Q: The target is a polymerase nucleotidyl transferase domain-containing protein from the Terrabacteria group.

Target sequence: MLAVAEIADGVKEVAADYPVERIELFGSYAQNRATDNSDVDLLVEFTSLAVSLLTLSSLRRNLENRLGVSVDLVHLPLPEGSFLDVGETVMLYER

Starting antibody Fv, numbered sequentially along each chain: VH: EVQLLESGGGLVQPGGSLRLTCATSGFTFDDYLMSWVRQAPGKGLEWVSSYRGYNGLKYYADSVKGRFTISRDNSKSTLSLHMNSLRAEDSALYFCAKLEISDDDGAGLGSWGQGTLVTVSS VL: DIQMTQSPSTLSASVGDRVTITCRASQSIYKLLAWYQQKPGKAPKLLIYTASNLQSGVPSRFSGSGSGTEFTLTISSLQPDDFATYYCQHDKRRSMTFGQGTKVEIK

The two are predicted to dock like this:
């Protein structure tokens, strides 16, 4: 199980190589209820609305490799009518 | 080859509604961004709305937010713009355009239709 | 909201002239800028993407530069086909705002 500071360090290192505007942590890690089986849940906003699907896949994979845990990326903004309740978030990276 | 053809323009009264349609062909639906861009007679280009195909995200200019709705029907390969509460300042030639994303994530509106004319007049 | 301002609004030039058009953003847009050419009665044509990359099929006399808030489009030797209106446009974050345009006219 990772500490939030370890997640923040890994996110900052990886995100610098991508067209990322910001990344926020949500879910169990953000709420201090994570277990050894918990995924790292991240909200990502890119610098442009034109980011490719290949870039999204590469970012997720490199985050998983760096953190050693499964990563869920949710692309901001949230769609209208989304039932995803992200709750309290922690800012990890801002360009 | 990417082909885009707009239709649905016409004369409408203020407060009325229109639905514009862009028939599309020559590209995959998995990773694309489509836009509506308008141009009033003798004026510059104004971005109106965009739709991102892989996750359905929708983007609107402030001037049309709440009045216009963008949508995509992948089964018919069409992009639509439903325009409500039309105003005189919405009168324009409406283009459908497709974003071209290069291998280095560089992007621009590289494919355009010929436009469909909307006139809002009493 | 990011405002895009082009200068000049209108430019008179002769064939063979070097033409420079500028675009200023109200805040940094990094290199997220495209240039378009439009002739009367026609759809716009993409010239430059990502500030400086030439679109396929565009003559090499066109070039772009800049980053942050200041960008330029240069035509090194103006040709008869280049008399048109030119627009800059950003795609930062959640919008795609155009500049007001620059009309290049024959002198």
């Amino acid at each position: 199980m990772l500490a939030v500071a370890e997640i923040a360090d890994g996110v900052k290192e990886v995100a610098a190589d991508y067209p990322v505007e910001r990344i926020e942590l949500f879910g169990s890690y953000a709420q201090n209820r994570a277990t050894d089986n918990s995924d790292v849940d991240l909200l990502v906003e890119f610098t442009s609305l034109a980011v490719s699907l290949l870039t999204l896949s590469s970012l997720r994979r490199n985050l998983e490799n760096r953190l050693g845990v499964s990563v869920d990326l949710v692309h901001l903004p949230l769609p209208e009518g989304s039932f995803l309740d992200v709750g309290e978030t922690v800012m990890l990276y801002e360009r | 080859e990417v082909q885009l053809l707009e239709s649905g323009g016409g004369l409408v009264q203020p407060g009325g509604s229109l639905r514009l349609t862009c028939a599309t062909s020559g590209f995959t639906f998995d990773d694309y961004l489509m836009s509506w861009v308008r141009q009033a007679p003798g004026k510059g280009l104004e971005w109106v709305s965009s739709y991102r195909g892989y996750n359905g995200l929708k983007y609107y200019a402030d001037s049309v937010k709440g009045r216009f709705t963008i949508s995509r029907d992948n089964s018919k390969s069409t992009l639509s713009l439903h325009m409500n509460s039309l105003r005189a300042e919405d009168s324009a030639l409406y283009f459908c355009a497709k974003l071209e994303i290069s291998d280095d994530d560089g992007a621009g509106l590289g494919s355009w239709g010929q436009g469909t004319l909307v006139t809002v007049s009493s | 909201d990011i405002q895009m301002t082009q200068s000049p609004s209108t430019l008179s030039a002769s064939v063979g002239d070097r033409v420079t058009i500028t675009c200023r953003a109200s805040q940094s847009i990094y290199k997220l800028l495209a240039w378009y050419q439009q002739k009367p009665g026609k759809a716009p044509k993409l010239l430059i993407y990502t500030a400086s990359n030439l679109q396929s099929g565009v003559p090499s006399r066109f070039s772009g530069s800049g980053s942050g808030t200041e960008f330029t489009l240069t035509i090194s030797s103006l040709q008869p086909d280049d008399f048109a209106t030119y627009y800059c446009q950003h795609d930062k974050r959640r919008s795609m705002t155009f500049g007001q345009g620059t009309k290049v006219e024959i002198k």

A: All structures and binding changes here are computed predictions, not measurements.

Q: With VH Ser102 to Arg and VL Arg94 to Ser, does the binder become less sticky toward the target?

A: No, it is predicted to become stickier, and this variant becomes the current lead. VL Arg94 pairs with the target's Glu45 and rests on Pro77, but also sits near positive Arg22. Serine drops all three and only brushes Leu49. VH Arg102 grazes Ser52, where serine has no steady contact, while VH Asp103 gains Leu54 and VH Tyr54 loses its hydrogen bond to His75. Relief of repulsion may help, but neither swap is isolated.

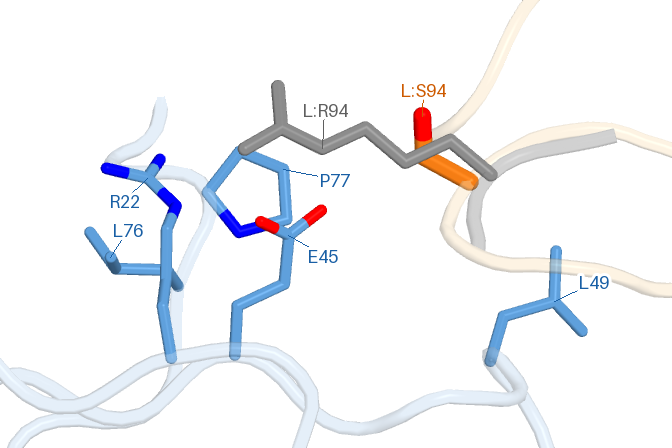
VL Arg94 to Ser near the target's Arg22, Glu45 and Pro77, with the old side chain gray, the new one orange and target residues blue. Here and below, any dashes link polar atoms that lie close in one sampled model; the text follows the consensus of the predictions, so the two can differ.

Q: Is the variant with VH Asp103 to Val and VL Asp91 to Thr a stronger binder?

A: No, it is predicted to be far weaker, with no reliable placement on the target. In the current lead, VH Asp103 touches the target's Leu54, and VL Asp91 hydrogen-bonds to Ser48 and the Leu49 backbone. Both replacements branch close to the backbone, which might distort their loops.

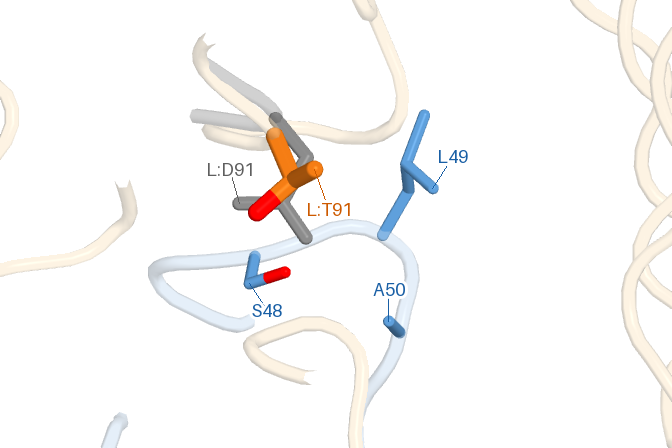
VL Asp91 to Thr, overlaid on the earlier pose, beside the target's Ser48 and Leu49.

Q: Would VH Arg52 to Phe with VH Asp103 to Leu improve on the current lead?

A: No, the prediction is a large setback, without a trustworthy pose. VH Arg52 donates hydrogen bonds to the target's backbone at Leu49 and Val51, which a phenyl ring cannot do. VH Asp103, against Leu54, is again replaced by a greasy residue, so either swap could be responsible.

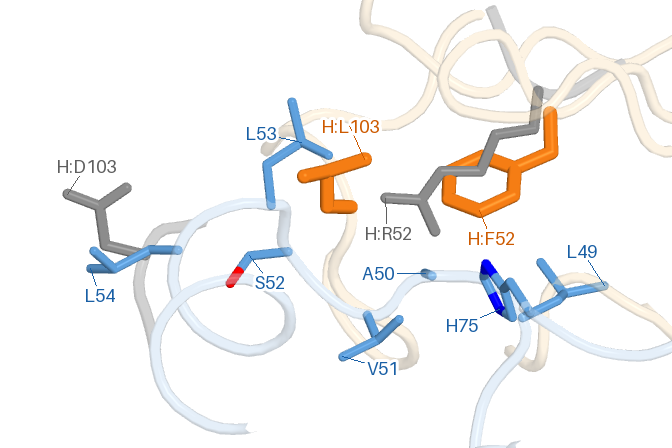
VH Arg52 to Phe and Asp103 to Leu, overlaid on the earlier pose, near the target's Leu49, Val51 and Leu54.

Q: Which binds more tightly, the current lead or a variant with VH Ile101 to Val and VL Arg93 to Tyr?

A: The current lead, by a wide predicted margin, and the variant's placement is uncertain. VH Ile101 lies against the target's Ala50 and Ser52. VL Arg93, though near Arg22, touches Glu21, forms a salt bridge with Glu45 and makes backbone hydrogen bonds with Thr47 and Leu49. Valine has less reach and tyrosine lacks the charge, so both plausibly cost something.

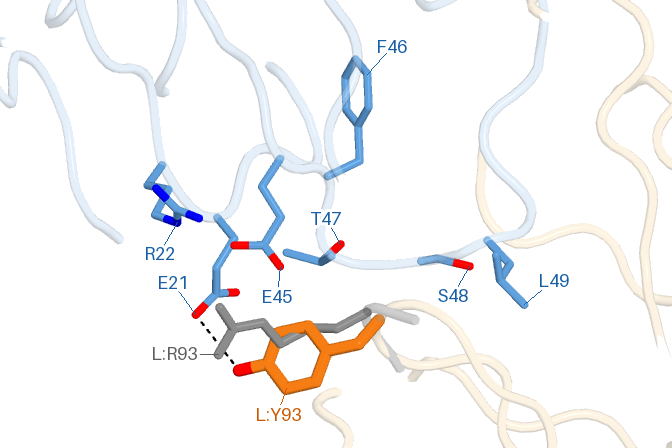
VL Arg93 to Tyr near the target's Glu21, Arg22 and Glu45.

Q: Can VH Tyr54 to Met with VH Tyr59 to Phe out-bind the current lead?

A: No, it is predicted to tie, so neither swap is kept. Met54 holds the target's Leu53 but lets go of Leu56. Phe59 covers Leu49 and Pro77 just as tyrosine does, suggesting the hydroxyl is dispensable. VH Arg52 gains contact with Val51, and VH Asp31 loses its hydrogen bond to the Leu53 backbone.

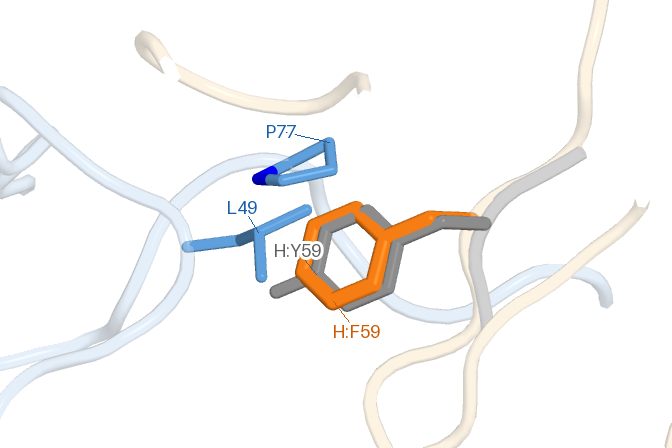
VH Tyr59 to Phe beside the target's Leu49 and Pro77.

Q: Does VH Asp31 to Tyr with VH Tyr54 to Met make the binder less sticky?

A: Yes, less sticky in the prediction. Tyr31 still touches the target's Leu53 but loses the backbone hydrogen bond. Met54 keeps both Leu53 and Leu56, and VH Ile101 gains Val51. Since Met54 also appears in a tie, suspicion falls on Tyr31. That tie loses the same hydrogen bond, however, so the contacts leave the drop unexplained.

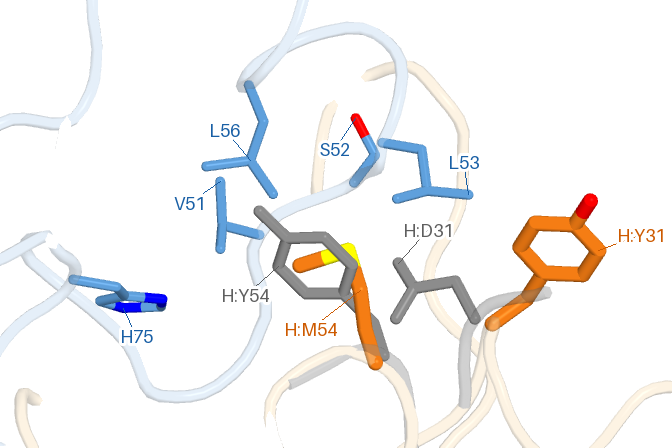
VH Asp31 to Tyr and Tyr54 to Met near the target's Leu53 and Leu56.

Q: Is a variant with VH Asp105 to Tyr and VH Ala107 to Pro a stronger binder?

A: No, it is expected to bind about as well and is set aside. Asp105 hydrogen-bonds to the target's Ser52 and Thr55, whereas tyrosine lies against Pro19, Ser48 and Val51. Pro107 loses alanine's faint touch on Ala50. VH Tyr54 and Asp104 gain hydrogen bonds to Val51 and Ser52 respectively, perhaps compensating, while VH Asp31 leaves Leu53 and VH Ile101 leaves Ala50.

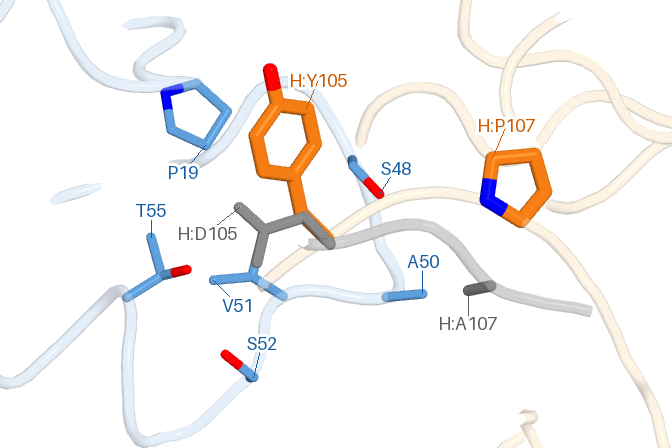
VH Asp105 to Tyr and Ala107 to Pro near the target's Pro19, Ser48, Ser52 and Thr55.

Q: Would VH Asp31 to Gly with VH Asn55 to Gln be an improvement?

A: No, it is a major predicted setback, with no dependable binding pose. Asp31 contacts the target's Leu53, and Asn55 hydrogen-bonds to His75. Glycine removes a side chain and may loosen its loop, while glutamine's extra carbon could misplace the amide.

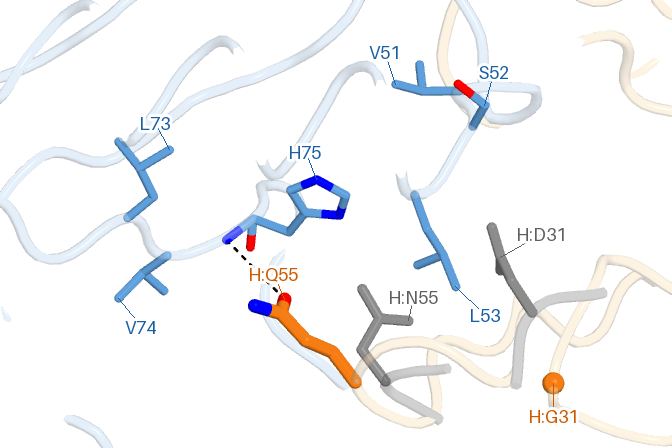
VH Asp31 to Gly and Asn55 to Gln near the target's Leu53 and His75.

Q: Compare VH Asp30 to Glu plus VH Tyr59 to Ala with the current lead: which binds more tightly?

A: Neither; they look equivalent in the prediction, and the current lead stays. Neither acid at VH 30 touches the target steadily. Ala59 gives up Pro77 and scarcely reaches Leu49, but VH Leu57 trades His75 and Pro79 for Leu49, possibly filling in. VH Tyr54 regains its hydrogen bond to His75, and VH Asp31 loses its own to Leu53.

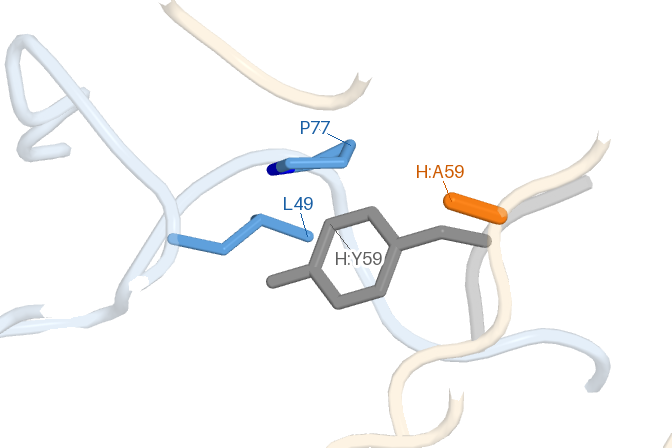
VH Tyr59 to Ala beside the target's Leu49 and Pro77.

Q: Can VH Leu33 to Ser with VL Ser95 to Asp out-bind the current lead?

A: No, it is predicted to fall far short, and its position is unresolved. VH Leu33 presses on the target's Leu49, which VL Ser95 just skims. Removing hydrophobic cover and adding a charge nearby probably suits that leucine poorly.

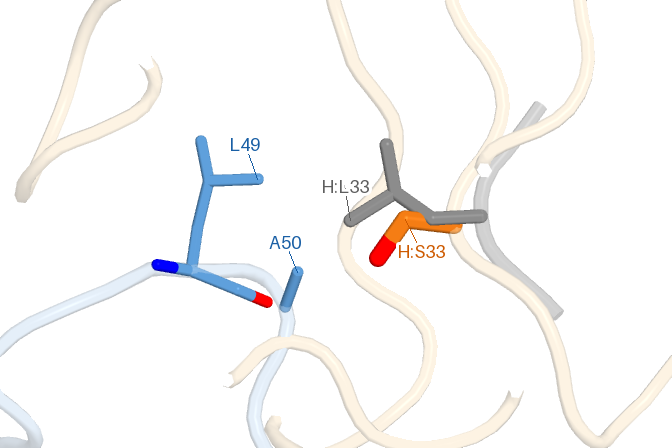
VH Leu33 to Ser, overlaid on the earlier pose, beside the target's Leu49 and Ala50.

Q: With VH Tyr54 to Ser and VL Arg93 to Asn, does the binder become less sticky?

A: Yes, much less sticky by prediction, with no convincing pose. Serine is probably too small to cover the target's Leu53 and Leu56, and asparagine cannot form a salt bridge with Glu45. Both replacements of VL Arg93 accompany large losses, suggesting it matters, though neither is tested alone.

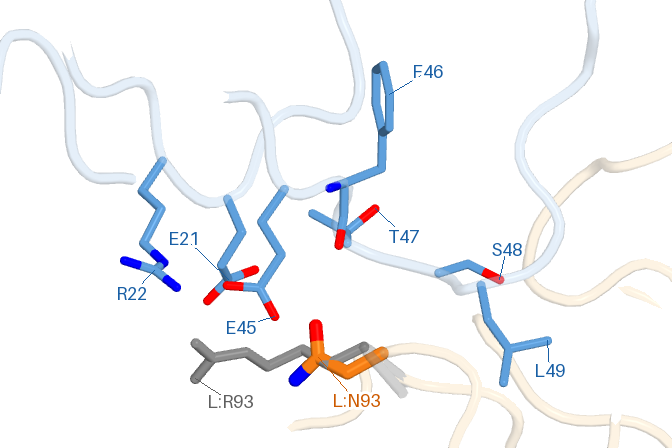
VL Arg93 to Asn, overlaid on the earlier pose, near the target's Glu21, Arg22 and Glu45.

Q: Is the variant with VH Asp30 to Glu and VL Leu32 to Asn a stronger binder?

A: No, its computed binding is far weaker and its placement unreliable. VL Leu32 sits against the target's Thr47 and Ser48, where a polar amide may fit poorly. It is the likelier cause, since VH Asp30 has no steady contact and Glu30 is tolerated in an earlier tie.

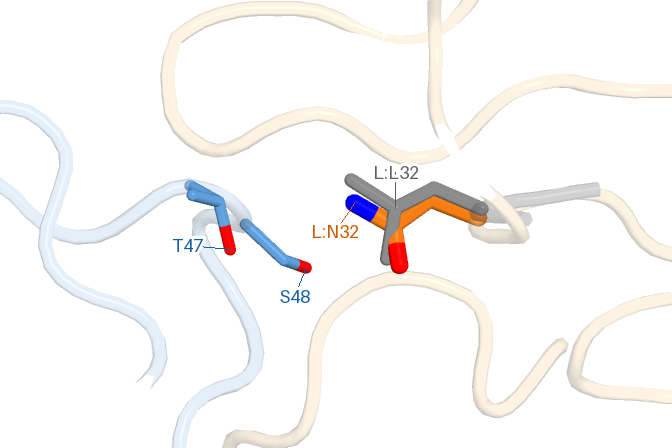
VL Leu32 to Asn, overlaid on the earlier pose, beside the target's Thr47 and Ser48.

Q: Would VH Asp31 to Val with VL Met96 to Tyr improve on the current lead?

A: No, it is a predicted setback. Val31 keeps the target's Leu53 without the hydrogen bond, and Tyr96 touches Leu49 as methionine does. Elsewhere, VH Leu57 loses His75, VH Asp105 loses Val51, and VL Asp91 loses its backbone bond to Leu49. The bulkier ring might nudge the interface out of register.

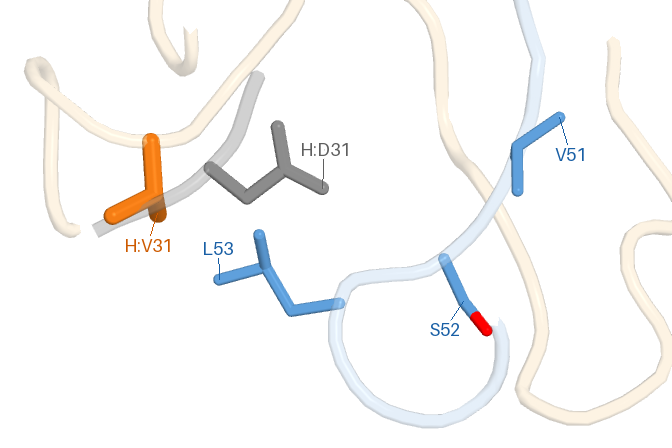
VH Asp31 to Val near the target's Val51, Ser52 and Leu53.

Q: Which binds more tightly, the current lead or a variant with VH Leu33 to Ile and VL Asp91 to His?

A: The variant is predicted to, and it becomes the current lead. Ile33 keeps the hydrophobic contact with the target's Leu49, and His91 keeps both hydrogen bonds to Ser48. Backbone contacts drop away between VL 91 and Leu49, and between VH Asp31 and Leu53, so the contacts do not explain the gain.

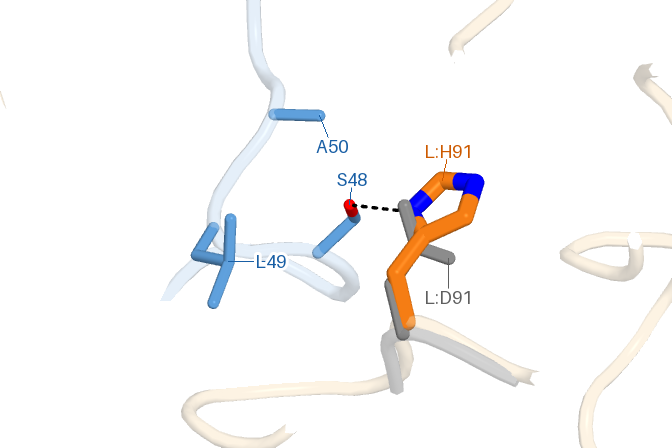
VL Asp91 to His beside the target's Ser48, Leu49 and Ala50.

Q: Can VH Asp30 to Glu with VH Ile101 to Thr out-bind this current lead?

A: No, it falls far short in the prediction, with no credible pose. Asp30 only grazes the target's Leu53, while Ile101 nestles against Ala50 and Ser52. Threonine, like valine earlier, shortens that side chain, so lost packing is a reasonable but unproven explanation.

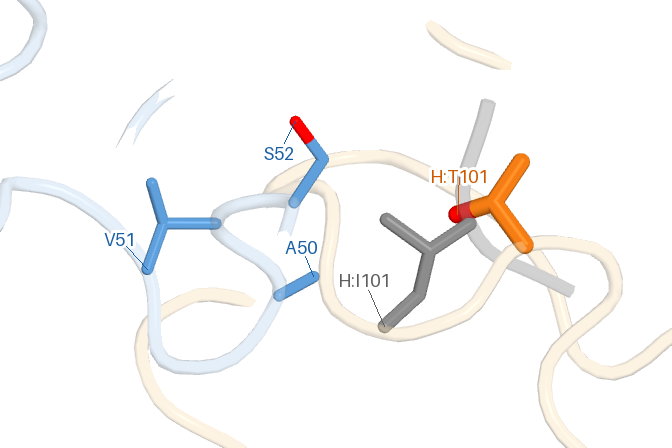
VH Ile101 to Thr, overlaid on the earlier pose, near the target's Ala50, Val51 and Ser52.

Q: Does VH Leu57 to Ala with VH Tyr59 to Phe make the binder less sticky?

A: No, it is predicted to be stickier, and both swaps are kept. Ala57 trades the target's His75 and Pro79 for Pro77, and Phe59 adds Pro77 to Leu49. VH Arg52 loses its Val51 bond but reaches His75 and the Leu76 backbone, perhaps using the room leucine vacates. VH Ile33 gains Ala50 as VH Leu99 loses it, and VH Asn55 loses a hydrogen bond to His75. Phe59 appears in an earlier tie, hinting that Ala57 or the pairing matters.

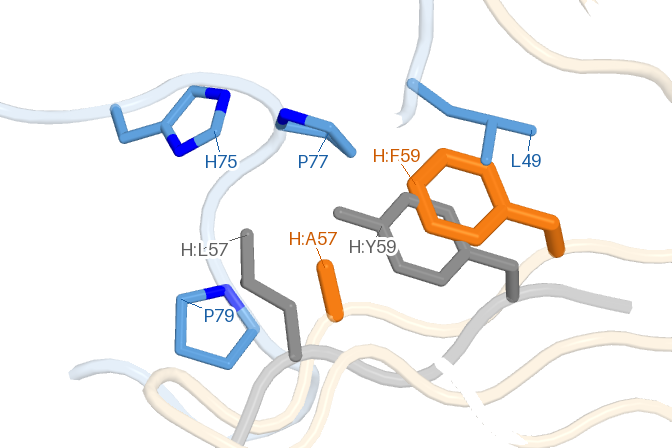
VH Leu57 to Ala and Tyr59 to Phe near the target's Leu49, His75, Pro77 and Pro79.

Q: Which design is best overall?

A: That last variant, predicted to bind far better than the start, with a confidently modelled interface. It carries VH Ile33, Ala57, Phe59 and Arg102, with VL His91 and Ser94.

Final sequence: VH: EVQLLESGGGLVQPGGSLRLTCATSGFTFDDYIMSWVRQAPGKGLEWVSSYRGYNGAKFYADSVKGRFTISRDNSKSTLSLHMNSLRAEDSALYFCAKLEIRDDDGAGLGSWGQGTLVTVSS VL: DIQMTQSPSTLSASVGDRVTITCRASQSIYKLLAWYQQKPGKAPKLLIYTASNLQSGVPSRFSGSGSGTEFTLTISSLQPDDFATYYCQHHKRSSMTFGQGTKVEIK

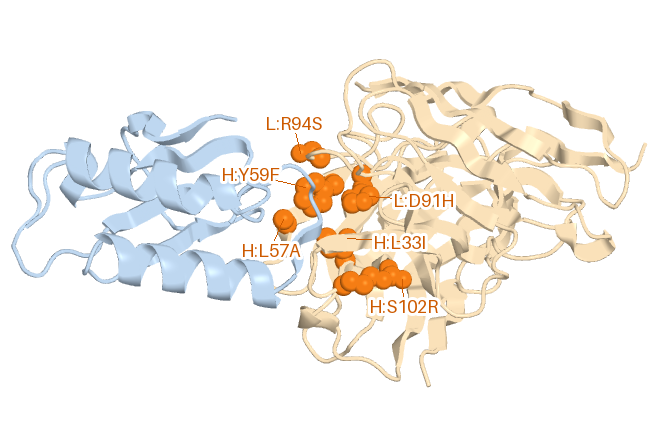
The final complex, with the target pale blue, the binder pale orange and side chains that differ from the start as orange spheres.

Q: What does this target want from a binder?

A: The predictions favor hydrophobic cover along the target's Thr47 to Leu56. VH Ile33, VH Phe59 and VL Met96 surround Leu49, VL Leu32 meets Thr47 and Ser48, VH Ile101 spans Ala50 to Ser52, and VH Tyr54 covers Leu53 and Leu56. A small residue at VH 57 appears to suit Pro77.

They also favor well-placed polar partners: VH Arg52 for the target's backbone and His75, VL His91 for Ser48, and VL Arg93 for Glu21 and Glu45. VH Asp105 bonds to Ser52 and Thr55, though it seems replaceable.

Because every swap comes paired, the cautions are inferences. The predictions discourage shrinking VH Ile101, making VH 33 or VL 32 polar, replacing VH Asp31, Arg52 or Asp103 or VL Arg93, and keeping a second arginine at VL 94 near the target's Arg22.